Designing a nanobody against Immunity protein 51

Our target is Immunity protein 51 from Actinomycetes: MAHSQILDIASEHSLTFYCGDLPADPAVVAAQHEPNGYFWEGVATFVAPEIADRLDLDSEAGMFSASGSKTDCQALQAVLEPLIGSSEAISGVITRANEAGFEFDD

Our starting nanobody, numbered sequentially along its chain, is: QVQLVESGGGSVQAGGSLRLSCAASGNTSRIRALGWFRQAPGKEREGVAALNTLIGRTYYADSVKGRFTVSLDNAKNTVYLQMNSLKPEDTALYYCAAMERTRALRNLDPSKFDYWGQGTQVTVSA

Predicted structure:
Amino acid sequence: MAHSQILDIASEHSLTFYCGDLPADPAVVAAQHEPNGYFWEGVATFVAPEIADRLDLDSEAGMFSASGSKTDCQALQAVLEPLIGSSEAISGVITRANEAGFEFDD
Amino acid sequence: QVQLVESGGGSVQAGGSLRLSCAASGNTSRIRALGWFRQAPGKEREGVAALNTLIGRTYYADSVKGRFTVSLDNAKNTVYLQMNSLKPEDTALYYCAAMERTRALRNLDPSKFDYWGQGTQVTVSA
Repeated sequence: MAHSQILDIASEHSLTFYCGDLPADPAVVAAQHEPNGYFWEGVATFVAPEIADRLDLDSEAGMFSASGSKTDCQALQAVLEPLIGSSEAISGVITRANEAGFEFDD
Repeated sequence: QVQLVESGGGSVQAGGSLRLSCAASGNTSRIRALGWFRQAPGKEREGVAALNTLIGRTYYADSVKGRFTVSLDNAKNTVYLQMNSLKPEDTALYYCAAMERTRALRNLDPSKFDYWGQGTQVTVSA
């Protein structure tokens, strides 16, 4: 089930999703993080750093937002949707981030 | 907070070389990029070079490509700018800057950088 959308605004595309009621939220909270847009910016940066490097991340506490090319938005969406939809999947990412010394932005 | 301290500026003749250093300290774990900017008298601050700290990709202004090299020593939290074949038009106050949120670096946009050093002067005489 898709939780995010890609909006076509003028000559730019945005990947967005609301935060606060995602299947991943219980695992994020259990790991002592706030499941806000800033947390998900950190996730995008950690799991897909080359894609994130090409996008402009501009999230709020209640909403993740990344802007750029359609191709990059689609690629990031494909990476994030499995994580948004699964407590087990996001728990694995958080564990790997902690082991790497990566600090989230929440 | 992050503190940035530049060093290595000075005066050189055209054709010479200088190496700038910028030591980052404080909470550096959320730094996503480090960059070099410069401002000559009467001109706007402009991007010179930047480095994505996670993937190591580098970006350069067209005016410095082939002459300048940005690099990072992670163990020392220090970014360098090696400046070769210097020209009088490279004369400027050079700033180190750090970005905490992942933003596109391709345009070397100073508005995307969150922390700034005090600057180090580079003067290139004919």

Every structure and effect on binding here is a computed prediction, presumably a reasonable guess, and none is measured.

The first round makes the replacements N52H, E100S and R101S. In the binder's CDR2 loop, N52 hydrogen-bonds to target D53. In CDR3, E100 grazes target D105, and R101 forms a salt bridge with target E41. Predicted affinity falls sharply, so we keep the starting design. The variant has no reliable placement on the target. Lost polar contacts could be responsible, but we cannot separate the three changes.

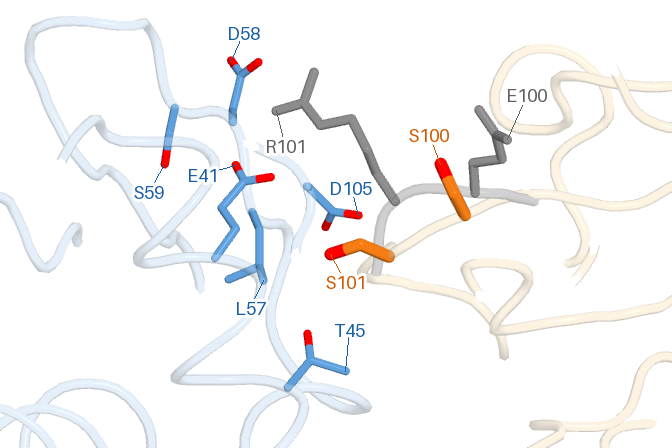
R101S and E100S are overlaid on the earlier pose, with old side chains gray, new ones orange, and target residues, including E41 and D105, blue. These views use one predicted model apiece and draw its polar contacts as dashes; the text follows the consensus of the predictions, so the two can differ.

Round two tries T102W in CDR3, where the threonine hydrogen-bonds to target T45 and rests against target A52 and L57. Predicted affinity is about the same, and threonine stays. The tryptophan hydrogen-bonds to the backbone of target A52 and lies against target D53 and L57, apparently an even trade of contacts.

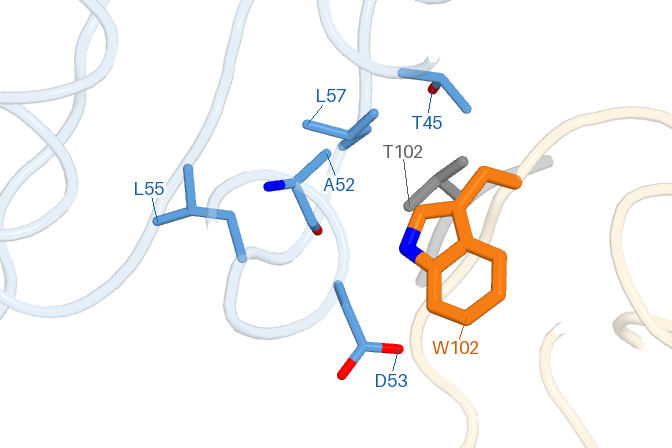
T102W is shown with target T45, A52, D53 and L57.

Next comes A104W, also in CDR3. The alanine uses its backbone to hydrogen-bond to target D56. Predicted affinity is far lower, and we discard the replacement. No dependable bound structure emerges; perhaps the large, rigid indole cannot fit where the loop runs so close to the target.

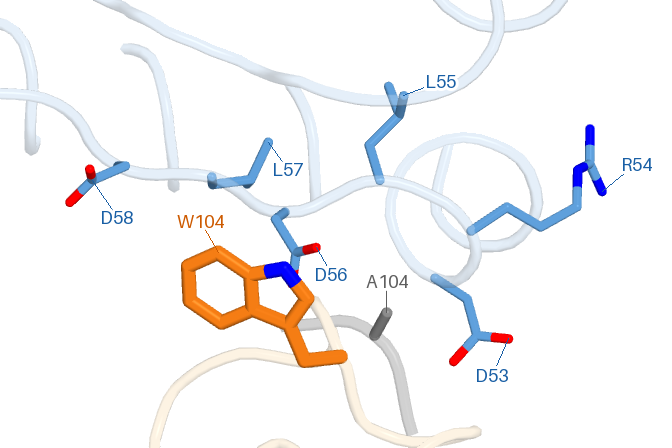
A104W is overlaid on the earlier pose near target L55, D56 and L57.

Round four makes E100T, replacing the binder glutamate at the fringe of target D105. Predicted affinity rises, and this becomes the best design so far. The threonine also only grazes D105, but binder T102 gains a backbone-to-backbone hydrogen bond with target L57. Removing a negative charge near an acidic surface plausibly eases repulsion and lets the loop settle.

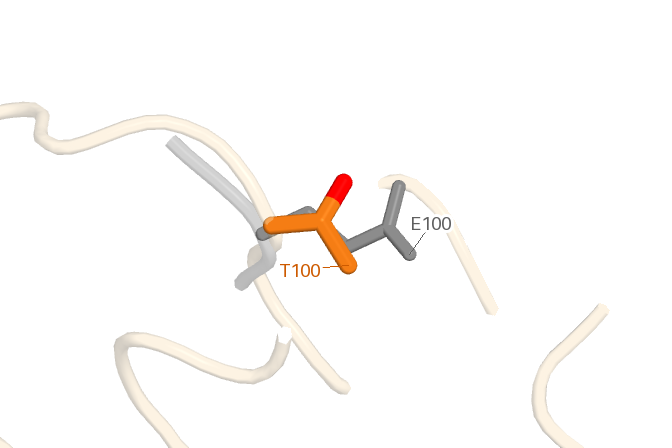
E100T is shown with no target residue close enough to draw.

In round five, N52Y replaces the CDR2 asparagine that hydrogen-bonds to target D53. Predicted affinity falls a long way, so asparagine remains. The variant cannot be placed with confidence, which suggests that an aromatic ring is too bulky for this small polar site.

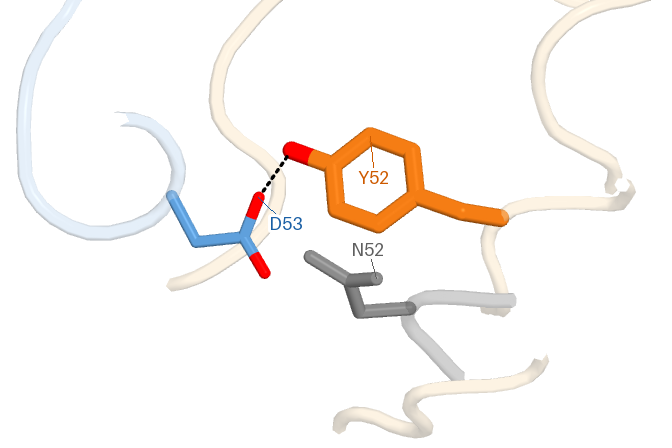
N52Y is shown beside target D53.

Round six tries A104L. At this stage, the binder alanine's backbone hydrogen-bonds to target D56 and to the backbone of target L55. Predicted affinity is higher, and we carry leucine forward. It leans against target D56, although both of those hydrogen bonds disappear, as does the one between binder T102 and target L57. Added side-chain contact may outweigh the losses, with leucine fitting where tryptophan seems too large.

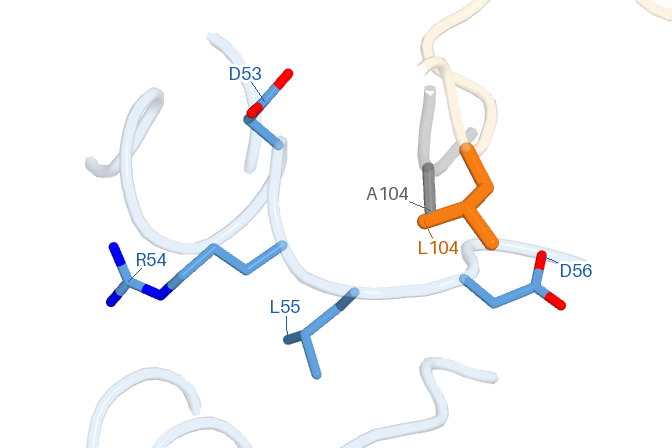
A104L is shown with target D53, R54, L55 and D56.

Now we turn to CDR1 with R30F. The arginine lies along target E103 and forms a salt bridge with target D105. Predicted affinity falls steeply, and the change is dropped. There is no trustworthy complex to inspect, but in this sequence the ring presumably fails to make up for the lost charge pair.

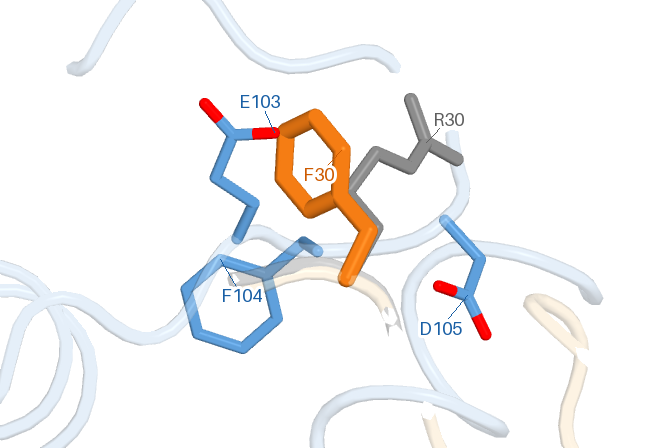
R30F is overlaid on the earlier pose beside target E103, F104 and D105.

Round eight makes T53R in CDR2, at a threonine with no consistent target contact. Predicted affinity hardly moves, so we keep threonine. The arginine finds no lasting partner either. Positive charge, it seems, does little for us merely by being near an acidic target.

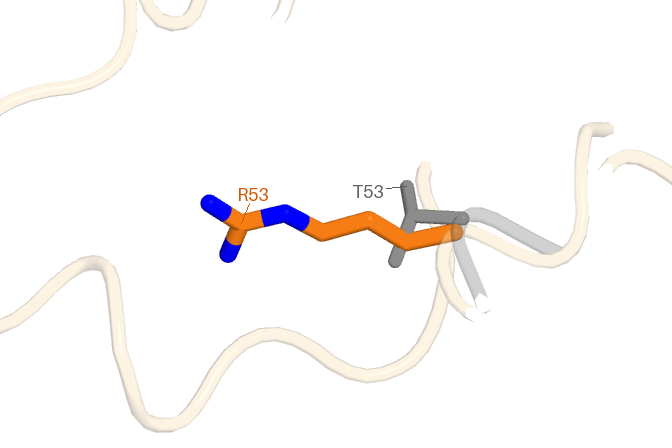
T53R is shown with no target residue in drawing range.

Round nine applies N52Y to the design that now carries L104, where the binder asparagine still hydrogen-bonds to target D53. Once again predicted affinity is far lower, and tyrosine is set aside. The binding arrangement is again uncertain, consistent with a local problem of fit that the CDR3 leucine cannot offset.

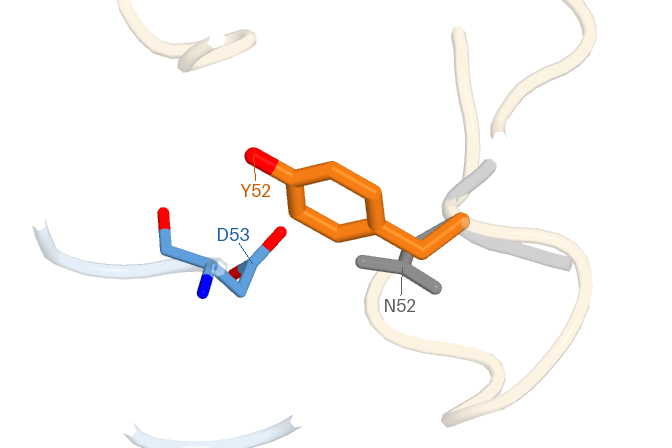
N52Y is overlaid on the earlier pose next to target D53.

Round ten tries N52K, giving the same hydrogen-bond partner of target D53 a positive charge. Predicted affinity falls heavily, and asparagine stays. Notice that the lysine does touch D53 and forms a salt bridge with it, while binder R106 loses its hydrogen bond to the backbone of target R54. Accommodating the longer side chain may cost more than the new bridge supplies.

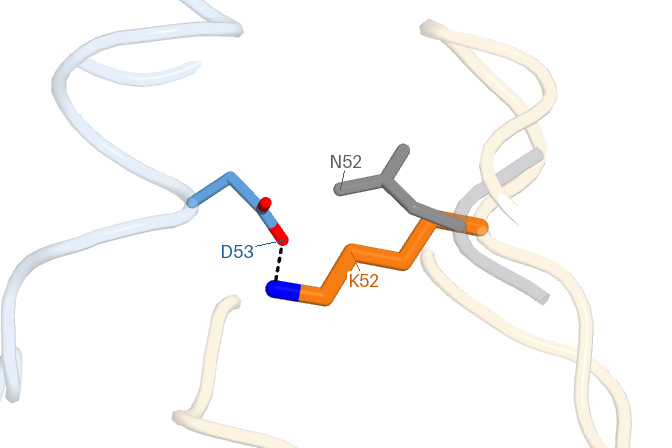
N52K is shown with target D53.

Round eleven combines R30F, T53R and L54I. Binder R30 contacts target E103 and pairs with target D105, binder T53 has no regular partner, and L54 in CDR2 brushes target T45 and F102. Predicted affinity is much lower, and we keep none of them. The variant has no reliable placement, echoing R30F alone, though the other replacements may contribute.

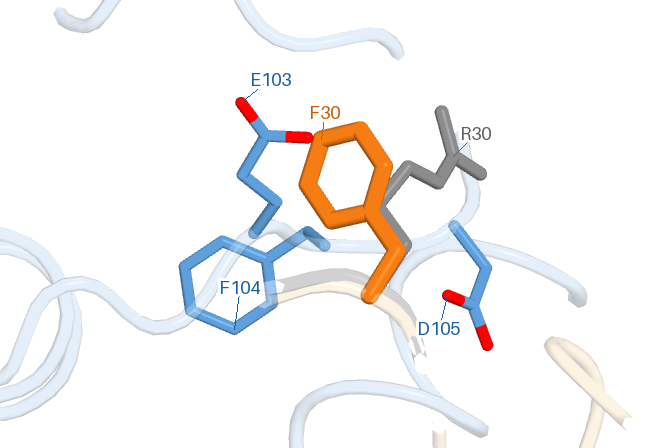
R30F is superimposed on the earlier pose with target E103, F104 and D105.

Round twelve combines R30F, A33G and M99N. Binder R30 has those same contacts with target E103 and D105, while A33 in CDR1 and M99 in CDR3 make no consistent contact. Predicted affinity rises, and all three enter the best design so far. The phenylalanine lies across target E103, F104 and D105, while binder G33 and N99 still have no steady partners. Binder N27 loses a hydrogen bond to target E103, and binder R32 its salt bridge to target D105. Since R30F alone is harmful, one or both companions may reshape the loops to suit the ring, but the contacts do not show how.

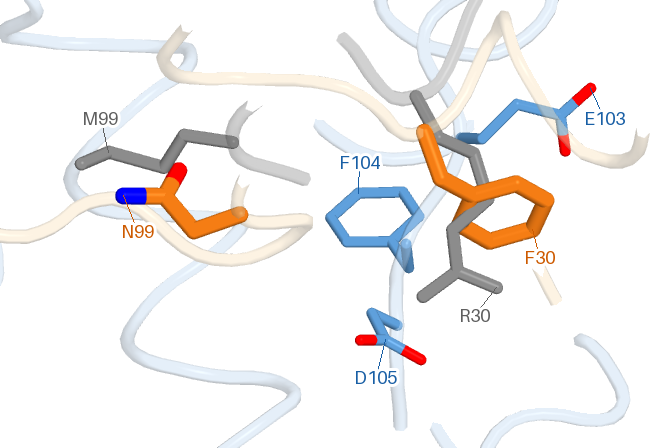
R30F and M99N are shown with target E103, F104 and D105.

In round thirteen we take L54I by itself, at the binder leucine that skims target T45 and F102. Predicted affinity is essentially unchanged, and leucine is retained. Isoleucine sits more firmly against target T45, but binder R103 loses a salt bridge with target E41, so gain and loss may cancel.

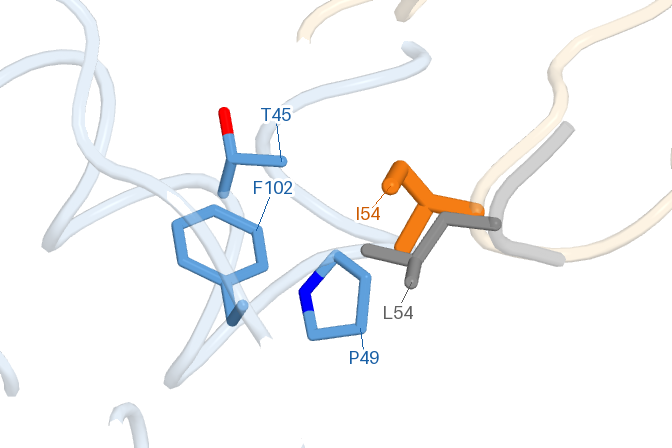
L54I is shown with target T45, P49 and F102.

Round fourteen brings R57Q, R101P and L104I. In CDR2, R57 forms salt bridges with target E50 and D53. In CDR3, R101 now rests against target Y38 and D105, and L104 against target R54 and D56. Predicted affinity falls sharply, and the set is discarded. No convincing complex emerges. Lost charge pairs, a backbone constrained by proline, or isoleucine's different branching could each be responsible.

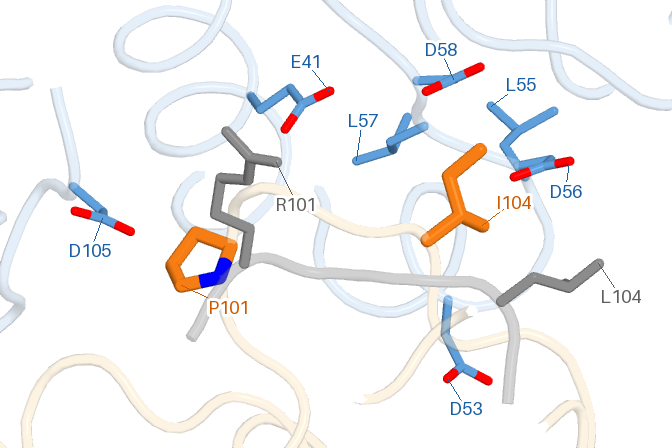
L104I and R101P are overlaid on the earlier pose near target E41, D56 and D105.

Next is R106G, at a CDR3 arginine that hydrogen-bonds to the backbone of target R54. Predicted affinity is far lower, so arginine stays. Glycine makes no lasting contact, and binder R103 loses its bridge to target E41. Binder S29 gains a hydrogen bond to target E103, and binder N52 presses against target D53, evidently without compensating. The arginine probably both grips the target and steadies its own loop.

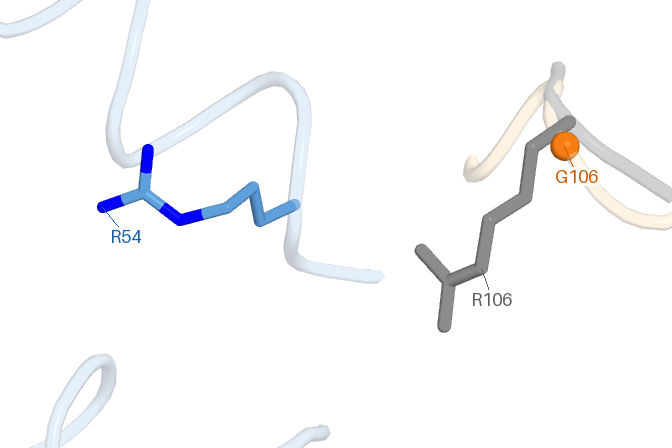
R106G is shown beside target R54.

Round sixteen makes F30L, L54A and R106Y. Binder F30 covers target E103 through D105, binder L54 lightly meets target T45 and F102, and binder R106 holds the backbone of target R54. Predicted affinity falls greatly, and nothing carries forward. With no dependable structure, we can only suspect the loss of R106, given the glycine result, along with the two smaller hydrophobic side chains.

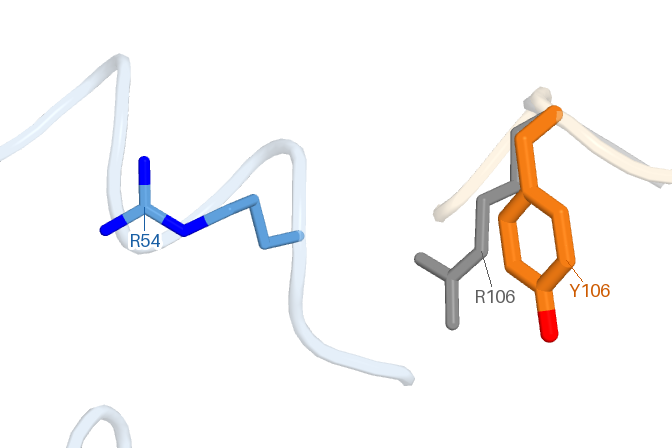
R106Y is overlaid on the earlier pose by target R54.

Round seventeen tries F30Y, I55V and R101V. Binder F30 lies over target E103 through D105, I55 in CDR2 nestles against target P49, E50 and D53, and binder R101 meets target Y38 and D105. Predicted affinity is much lower, leaving the best design so far unchanged. The variant's placement is uncertain. The shorter valines may give up useful contact, or the added hydroxyl may fit poorly.

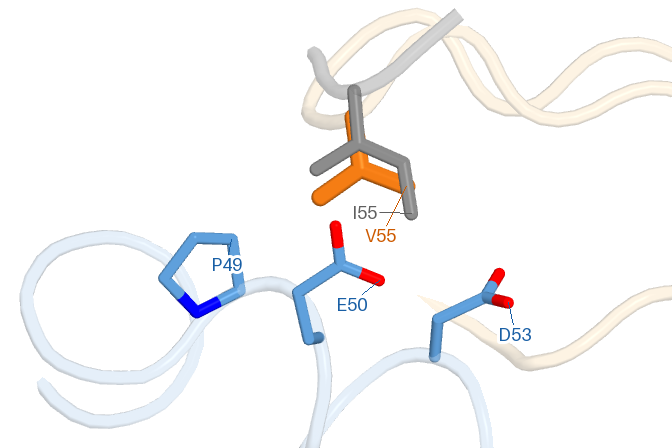
I55V is overlaid on the earlier pose with target P49, E50 and D53.

Round eighteen makes R103G. This CDR3 arginine forms a salt bridge with target E41 and hydrogen-bonds to the backbone of target L57. Predicted affinity falls steeply, and we retain arginine. Glycine keeps neither interaction and only brushes target A52, D53 and L55. The likely cost is a lost anchor, perhaps with a floppier loop as well.

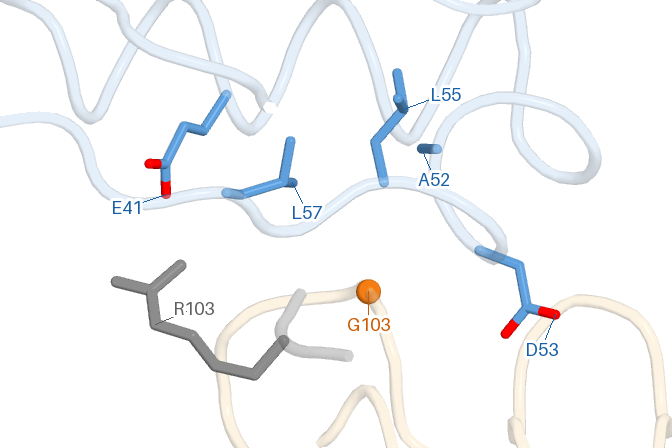
R103G is shown with target E41, A52, D53, L55 and L57.

Round nineteen combines L54F, L104M and K112R. Binder L54 grazes target T45 and F102, binder L104 rests on target R54 and D56, and K112 in CDR3 forms a salt bridge with target D56. Predicted affinity is far lower, and the set is dropped.

Yet each new residue finds partners. Binder F54 meets target F46, P49 and F102. Binder M104 touches target R54 and L55, and its backbone hydrogen-bonds to target L55 and D56. Binder R112 lies against target D56 and keeps the bridge. Elsewhere, binder S29 gains a hydrogen bond to target E103, and binder R103 switches from target E41 to D58. But binder I55 loses target E50, and binder R106 loses the backbone of target R54. The new contacts may displace more valuable ones, though no single replacement can be blamed.

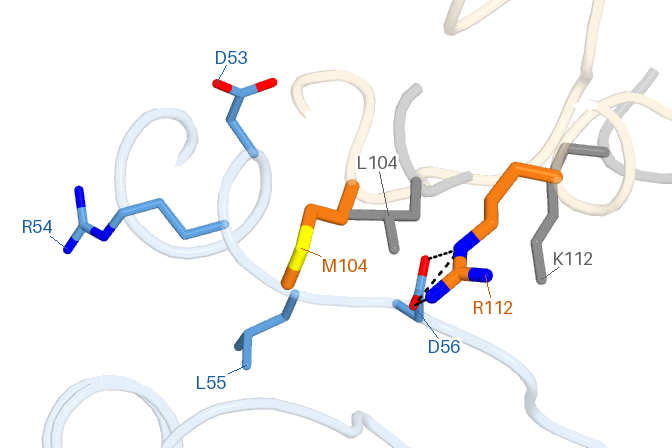
L104M and K112R are shown with target D53, R54, L55 and D56.

The overall best design is therefore the one from round twelve, carrying R30F, A33G, M99N, E100T and A104L. Its predicted affinity is far higher than that of the starting design, and its interface is modelled with confidence.

Its sequence is: QVQLVESGGGSVQAGGSLRLSCAASGNTSFIRGLGWFRQAPGKEREGVAALNTLIGRTYYADSVKGRFTVSLDNAKNTVYLQMNSLKPEDTALYYCAANTRTRLLRNLDPSKFDYWGQGTQVTVSA

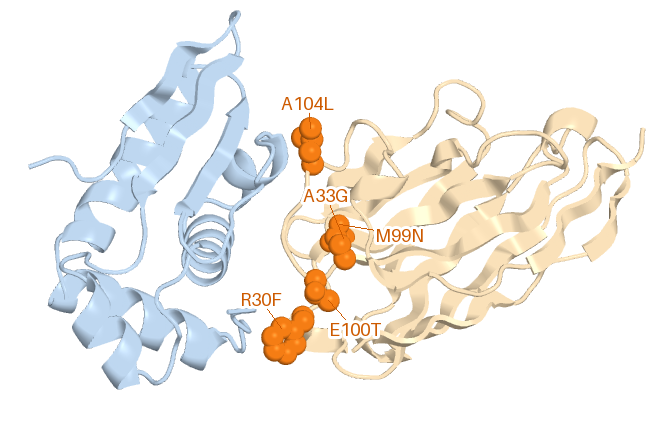
The whole final complex shows the target in pale blue and the binder in pale orange, with side chains that differ from the start as orange spheres.

So what does this target want? The predictions favor precisely placed positive and polar side chains against its acidic surface. In CDR2, a compact N52 joins Y59 and R57 around target D53, while binder I55 supplies hydrophobic contact along the same helix. In CDR3, R103 pairs with target E41 and R106 holds the backbone of target R54. Single replacements give the clearest support for binder N52, R103 and R106. The modelled interface also includes binder R32 against target F102 and E103, binder T102 bonded to target T45, binder R101 against target Y38, and binder K112 paired with target D56.

The predictions also favor a neutral threonine at binder position 100, which ends up hydrogen-bonded to target D105, and a medium-sized leucine at binder position 104. Phenylalanine at binder position 30 is favored only in the company of G33 and N99. They argue against long or aromatic side chains at binder position 52, tryptophan at 104, stripping the arginines from 103 or 106, and adding contacts at the expense of those that these two arginines already make.